# Antibody mutations at the surface of a cold-shock protein

The target, a cold-shock protein from Candidatus Fukatsuia: MKGSVKWFDEKKGFGFITPGDGSHDALVCSADIVTDGFKILNEGQIVEYDVEEGAKGPVAKNVRST

The starting antibody Fv: VH: QVQLVQSGAEVKKPGASVKVSCKASGYTGTAWSMHWVRQAPGQGLEWMGEILPGYDQTNYNEKFNTRVTMTRDTSTSTVYMELSSLRSEDTAVYYCVLRKGGNSDTAEVYWGQGTTVTVSS VL: DIQLTQSPSFLSASVGDRVTITCSASTSLKYLEWYQQKPGKAPKLLIYTISKLQSGVPSRFSGSGSGTEFTLTISSLQPEDFATYYCHQDQGLPWTFGQGTKLEIK

Folding the sequences together gives this model.
Amino acid sequence: MKGSVKWFDEKKGFGFITPGDGSHDALVCSADIVTDGFKILNEGQIVEYDVEEGAKGPVAKNVRST
Amino acid sequence: QVQLVQSGAEVKKPGASVKVSCKASGYTGTAWSMHWVRQAPGQGLEWMGEILPGYDQTNYNEKFNTRVTMTRDTSTSTVYMELSSLRSEDTAVYYCVLRKGGNSDTAEVYWGQGTTVTVSS
Amino acid sequence: DIQLTQSPSFLSASVGDRVTITCSASTSLKYLEWYQQKPGKAPKLLIYTISKLQSGVPSRFSGSGSGTEFTLTISSLQPEDFATYYCHQDQGLPWTFGQGTKLEIK
Repeated sequence: MKGSVKWFDEKKGFGFITPGDGSHDALVCSADIVTDGFKILNEGQIVEYDVEEGAKGPVAKNVRST
Repeated sequence: QVQLVQSGAEVKKPGASVKVSCKASGYTGTAWSMHWVRQAPGQGLEWMGEILPGYDQTNYNEKFNTRVTMTRDTSTSTVYMELSSLRSEDTAVYYCVLRKGGNSDTAEVYWGQGTTVTVSS
Repeated sequence: DIQLTQSPSFLSASVGDRVTITCSASTSLKYLEWYQQKPGKAPKLLIYTISKLQSGVPSRFSGSGSGTEFTLTISSLQPEDFATYYCHQDQGLPWTFGQGTKLEIK
């Protein structure tokens, strides 16, 4: 699934992704970011991810830059 | 340029509620959180809570537990902070604080002008 | 909660002096800020991420430190620098501030 990063804070260790299909925002935790570098994301960054349903809404897994 | 304009001063009786507004303009993008910080006369700064852009998630300082509520109206770019069951020790200047999310390379933070809330019998 | 303790609480100094304010944290921090506040005004961010100077802030202000000990330095005090200074951490919730250091003219 593709989306763009809405907000991310490295101090909090999480953020939100706006899906490209217009569905509900997805939560992303830094632990679920797949990268060789720092586990952070920037506003507007395009990512690919898998979606799981969490207690408060969709959760993004295996989040990587495209 | 970014501007935060807060609602005007309030005088309240103990036990009442107050709702302070903060209208934000002049910023772009979605990566902004809103925080509220208060300052009692002659005292330091006290964080009350935040509202995040995703899920409209709120996090409150436990010291205010259940007395504080923060909401957002995206159509007017306005955030509200409501404090209930007011006490005389809630007399303070209340600031809204707009903060950009991100990393340690930049800090974009803007403070409202402050709203004086006076609680007296 | 992460406690921040500033020293000194009050400081009397003259224009041209070098001024140092310290902040001690109850836990190790990677993110610490310094704010300046004048009476009747909102706080103004001076330093973020321990040592990074905010845009528009004069270079006479500097921040340093690591772990639990942090310092704000004003290298040559100017008349407009008489204010109250706060250290601030936004690494954990709740945000916490030091008790403040009031810098007065001698």

The site combined an aromatic patch on the target's strands (Trp7, Phe14 and Phe16) with a charged stretch (Asp9, Glu10, Lys11 and Lys12). Heavy CDR-H2 lay over the aromatics, while CDR-H3 and the light chain met the charges. Antibody residues are labelled heavy or light, and each chain is numbered sequentially. All structures and binding effects described here were computed, not measured.

Each candidate was made from, and compared with, the best design so far, called the parent.

## 1. Heavy G54N + N103Y + light Y31F

This candidate underperformed in silico. In the parent, heavy Gly54 grazed target Phe16 and Asp25, heavy Asn103 rested against target Glu10, and light Tyr31 hydrogen-bonded to that glutamate. Phenylalanine lacks the hydroxyl for this bond, but the candidate had no reliable pose, and no single mutation could be blamed.

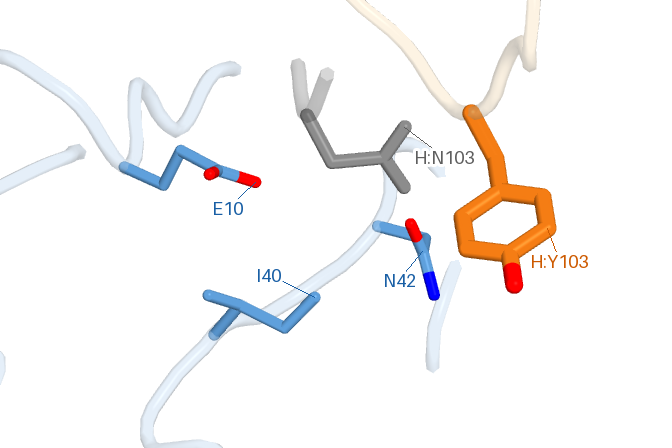
Heavy N103Y laid onto the parent's pose, with the old side chain gray, the new one orange, and target Glu10, Ile40 and Asn42 blue. Only one of the repeated predictions is pictured each time, with dashes for its possible hydrogen bonds; only those that persist from model to model count as bonds in the text.

## 2. Heavy E50S + L52Y + S104D

Predicted binding was reduced. Heavy Glu50 had formed a salt bridge with target Lys12, heavy Leu52 had touched target Trp7 and Phe14, and the heavy Ser104 backbone had hydrogen-bonded to target Glu10. The new arrangement was uncertain, but losing a charge pair, crowding the aromatics or bringing acids together could each have contributed.

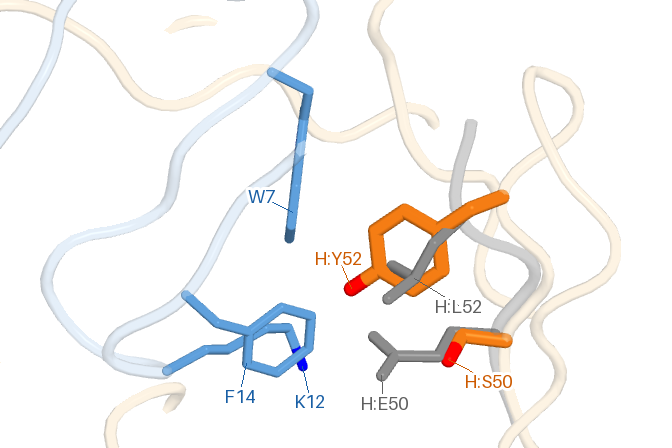
Heavy L52Y + E50S overlaid on the parent's pose, with target Trp7, Lys12 and Phe14.

## 3. Light Y31R

The mutation was predicted to be deleterious. Light Tyr31 had hydrogen-bonded to target Glu10 and lain against both it and Lys11. Arginine removed the ring and added positive charge near the lysine, which may have been costly in this parent, though its contacts could not be established.

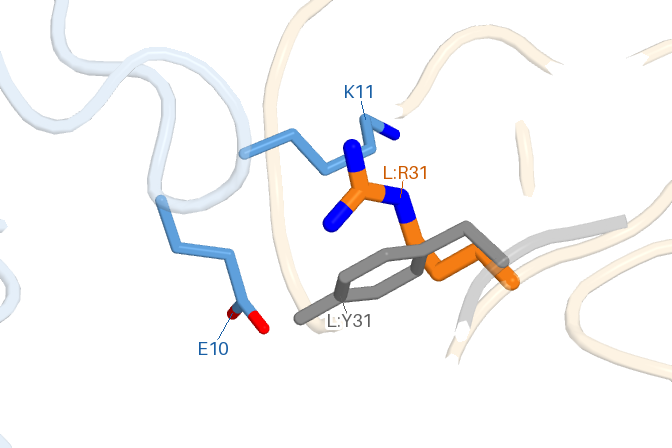
Light Y31R overlaid on the parent's pose, beside target Glu10 and Lys11.

## 4. Heavy T30W + A31W + G54Y + N103K

Together, these mutations were predicted to be damaging. Heavy Thr30 had hydrogen-bonded to target Lys6 and Glu43, and heavy Ala31 had fitted against target Trp7 and Glu43. Large aromatics at three small positions may have prevented a close approach, while heavy Asn103, which had touched target Glu10, was also replaced. No dependable pose emerged to separate these effects.

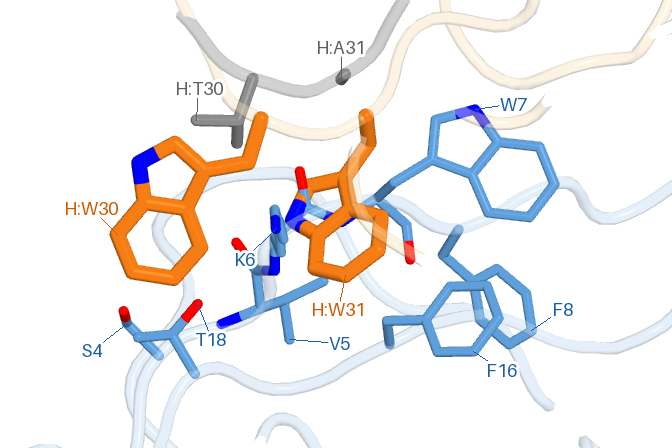
Heavy A31W + T30W overlaid on the parent's pose, near target Lys6, Trp7, Phe8 and Phe16.

## 5. Heavy A31V + G54P + Y55R + S104W

The combination underperformed in silico. Heavy Tyr55 had nestled among target Phe16, His24, Asp25, Leu27, Lys56 and Gly57, hydrogen-bonding to the nearby backbone. Arginine might fill that niche poorly, but three other mutations came with it, and the complex could not be modelled with confidence.

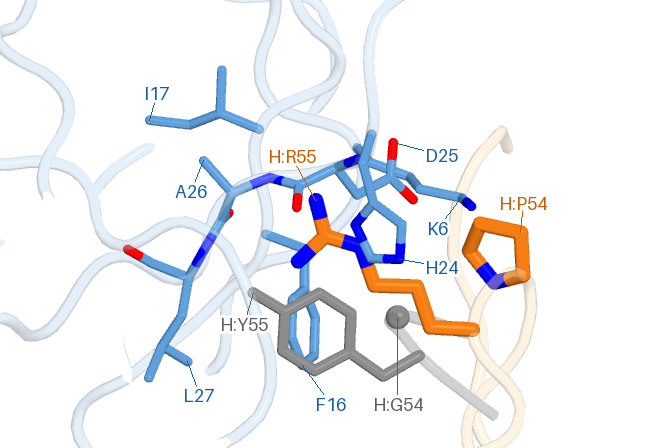
Heavy Y55R + G54P overlaid on the parent's pose, near target Phe16, His24, Asp25 and Leu27.

## 6. Light L93V

Here predicted binding was reduced. Light Leu93 had only brushed target Lys12, yet the shorter valine left the antibody without a convincing pose. The contacts did not explain this result.

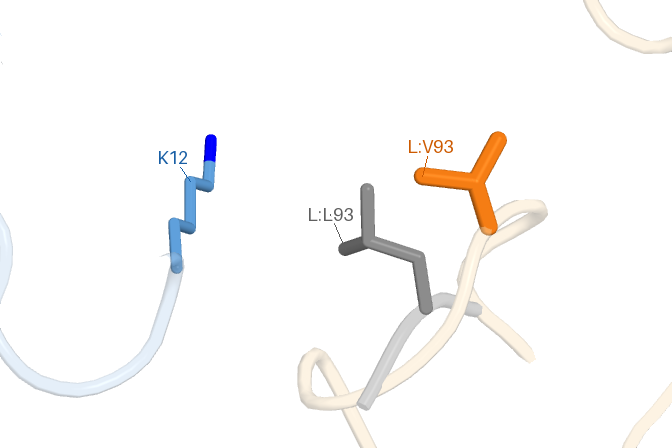
Light L93V beside target Lys12.

## 7. Heavy G29D

This mutation was predicted to be roughly neutral, and the parent was kept. Heavy Gly29 had grazed target Glu43, whereas the aspartate made no lasting contact. Neighbouring heavy Thr30 lost its interactions with target Lys6 and Glu43, suggesting that these contributed little.

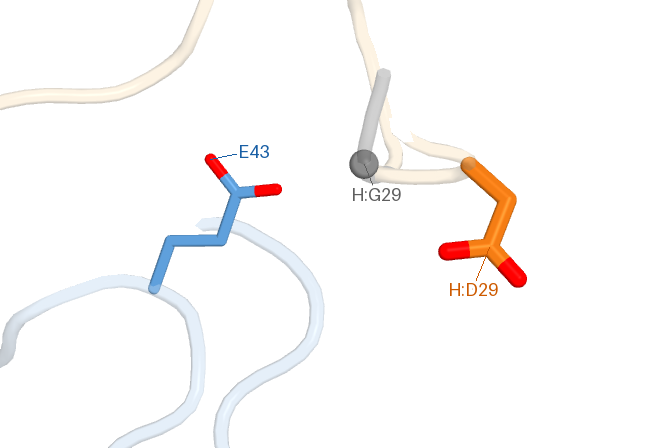
Heavy G29D beside target Glu43.

## 8. Heavy Y55R + light Y31W + D90N + L93N

The set was predicted to be deleterious. It removed the heavy Tyr55 ring from its niche, the light Tyr31 hydroxyl from beside target Glu10, and the light Asp90 charge that had paired with target Lys11. Light Leu93, near target Lys12, changed too. Any of these could have mattered, and the new pose was unresolved.

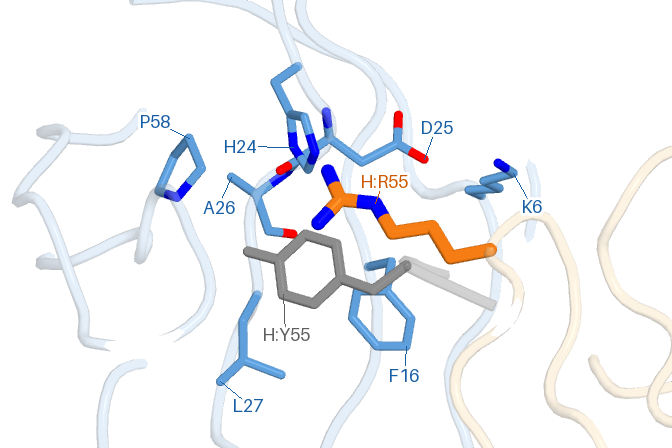
Heavy Y55R overlaid on the parent's pose, among target Phe16, Asp25, Leu27 and Pro58.

## 9. Heavy Y55N

This candidate underperformed its parent in silico. Heavy Tyr55 had combined broad packing with hydrogen bonds to the backbone of target Asp25, Leu27 and Pro58. Asparagine can hydrogen-bond but has neither the reach nor the ring. Although no reliable pose was obtained, this single mutation suggested that the tyrosine itself mattered.

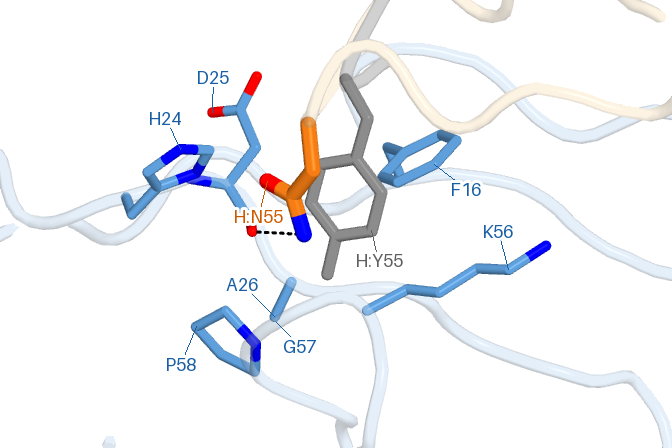
Heavy Y55N among target Phe16, His24, Asp25, Lys56 and Pro58.

## 10. Heavy G101L

The mutation was predicted to be beneficial, and this candidate became the parent. Heavy Gly101 had only skimmed target Trp7, Phe8 and Asp9. Leucine packed against target Trp7, Asp9 and Lys12, probably filling space beside the indole ring and the lysine's hydrocarbon stem.

The heavy Gly102 backbone also gained a hydrogen bond to target Asp9. Heavy Thr30 lost its hydrogen bonds and heavy Ala31 its contact with target Glu43, again suggesting that this edge was dispensable.

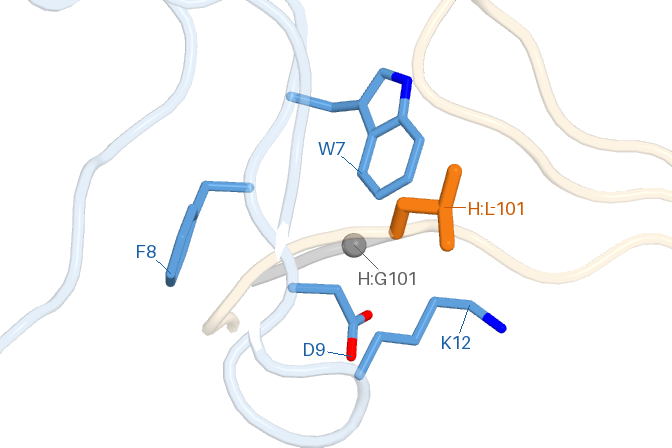
Heavy G101L with target Trp7, Phe8, Asp9 and Lys12.

## 11. Heavy R99E + S104P + light Y31R + Q91E

Predicted binding was improved, and all four mutations were carried forward. Heavy Arg99 had held a positive charge near target Lys11, whereas glutamate formed salt bridges with both Lys11 and Lys12. Heavy Asn103 gained hydrogen bonds to target Phe8 and Asp9, although heavy Leu52 lost contact with target Trp7 and heavy Lys100 lost a salt bridge to target Glu43. Neither heavy Pro104 nor light Glu91 engaged the target steadily.

Light Arg31 lay against target Lys11 despite their like charges, and lacked the tyrosine's bond to Glu10. The charge reversal at heavy 99 may have offset the cost that light Y31R showed in candidate 3, but it was never tested alone.

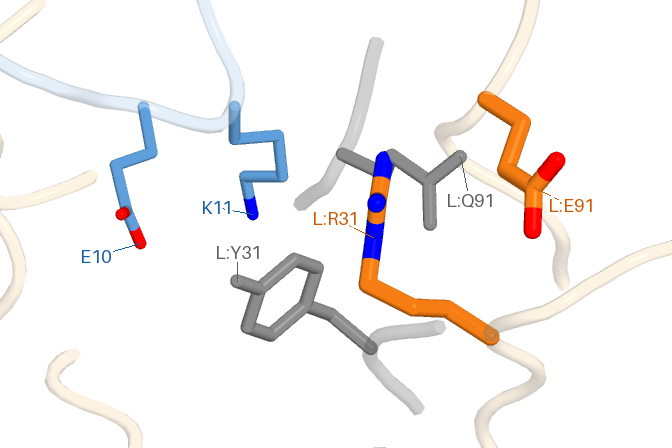
Light Y31R + Q91E with target Glu10 and Lys11.

## 12. Light P94S

This change was predicted to be severely damaging. Neither proline nor serine made steady contact with the target. Elsewhere, the heavy Asn103 backbone lost its hydrogen bond to target Asp9, and the light Arg31 charge no longer sat close to target Lys11. A shift in loop shape was possible, but these contacts did not explain so large a drop.

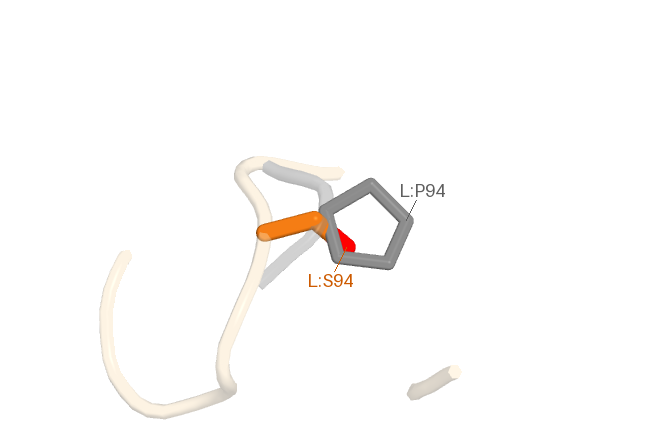
Light P94S with the parent laid onto the new pose and no target residue close enough to draw.

## 13. Heavy N103D

Predicted binding was sharply reduced. Heavy Asn103 had hydrogen-bonded to the backbone of target Phe8 and Glu10, bonded through its own backbone to Asp9, and packed against Asp9 and Glu10. Aspartate kept none of this. Though similar in shape, its side chain cannot donate hydrogen bonds, and the target's acids probably repelled it.

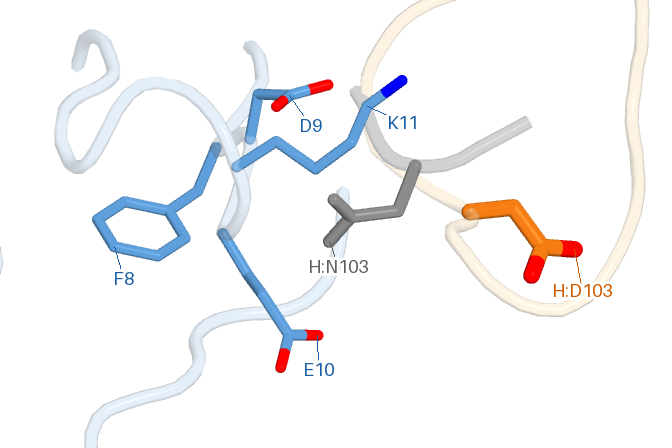
Heavy N103D with target Phe8, Asp9, Glu10 and Lys11.

## 14. Heavy P53I + G54S + light P94S

This candidate outperformed the parent in silico and replaced it. Heavy Pro53 had lain against target Trp7 and Phe14, and heavy Gly54 had brushed target Phe16, but none of the new residues touched the target consistently.

Instead, heavy Thr30 gained a hydrogen bond to target Trp7, and heavy Leu52 reached target Phe16. Heavy Tyr55 met target Trp7 while giving up Leu27, Lys56 and its bond to the Asp25 backbone. Replacing proline and glycine may have reseated CDR-H2 on the aromatics. Why light P94S was tolerated here, unlike in candidate 12, remained unclear.

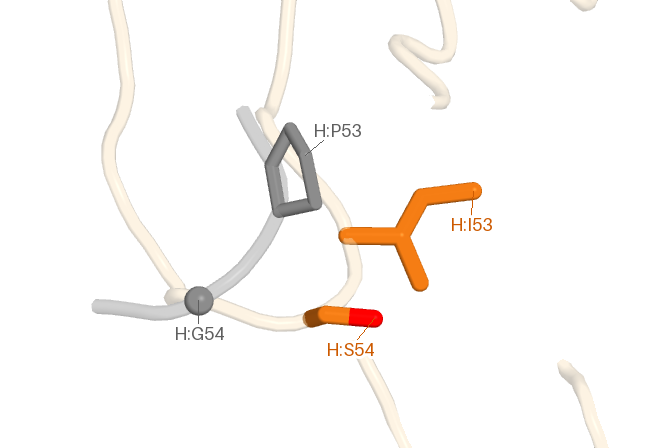
Heavy P53I + G54S with the parent laid onto the new pose and no target residue near enough to show.

## 15. Heavy A31G + L52W + Y55M + N103Y

These mutations were predicted to be strongly deleterious. Heavy Ala31, Leu52 and Tyr55 had all touched target Trp7, with the latter two also covering Phe16, while heavy Asn103 had gripped the backbone of target Phe8 and Glu10. Disturbing both parts of the site probably contributed, although no trustworthy pose was available.

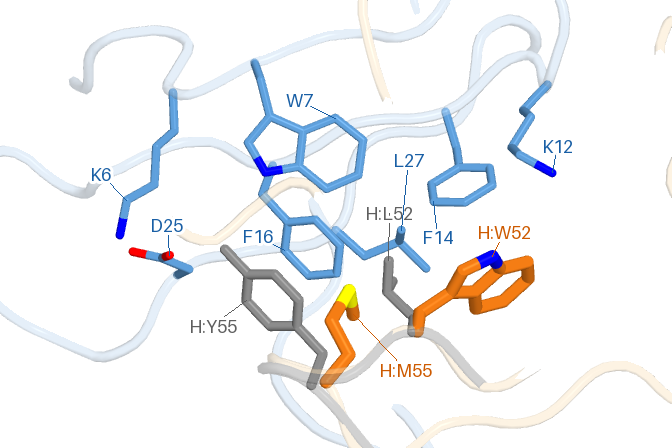
Heavy Y55M + L52W overlaid on the parent's pose, near target Trp7, Phe14, Phe16 and Asp25.

## The final design and what the target wants

Candidate 14 was the best overall, with predicted binding greatly improved over the start and a confidently modelled interface. It carried heavy P53I + G54S + R99E + G101L + S104P and light Y31R + Q91E + P94S.

Final sequence: VH: QVQLVQSGAEVKKPGASVKVSCKASGYTGTAWSMHWVRQAPGQGLEWMGEILISYDQTNYNEKFNTRVTMTRDTSTSTVYMELSSLRSEDTAVYYCVLEKLGNPDTAEVYWGQGTTVTVSS VL: DIQLTQSPSFLSASVGDRVTITCSASTSLKRLEWYQQKPGKAPKLLIYTISKLQSGVPSRFSGSGSGTEFTLTISSLQPEDFATYYCHQDEGLSWTFGQGTKLEIK

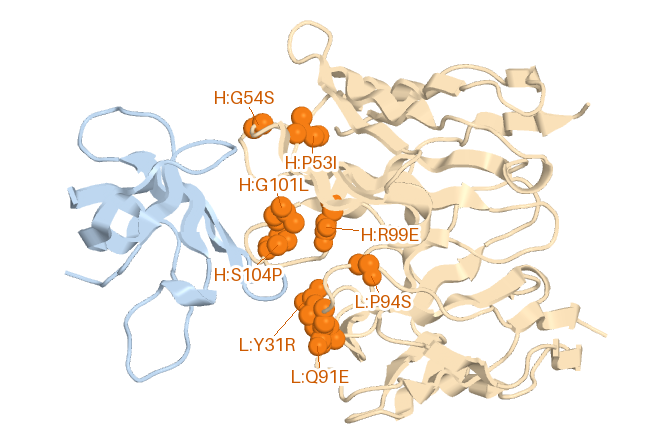
The final complex, with the target pale blue, the antibody pale orange and side chains that differ from the start as orange spheres.

Over target Trp7, Phe14 and Phe16, the predictions favor hydrophobic cover: leucine at heavy 52 and 101, and tyrosine, with its ring and hydroxyl, at heavy 55. Single mutations support the choices at heavy 55 and 101.

Along target Phe8 to Glu10, they favor a small, neutral hydrogen-bond donor, asparagine, at heavy 103. Facing target Lys11 and Lys12, they favor acids at heavy 50 and 99, though that evidence comes from combined mutations.

They disfavor an acid at heavy 103, loss of the heavy Tyr55 ring and, less certainly, bulky aromatics at heavy 30, 31, 52 and 54. Light Y31R and P94S each underperformed alone yet belonged to improved combinations, so the predictions support them only alongside their accompanying mutations.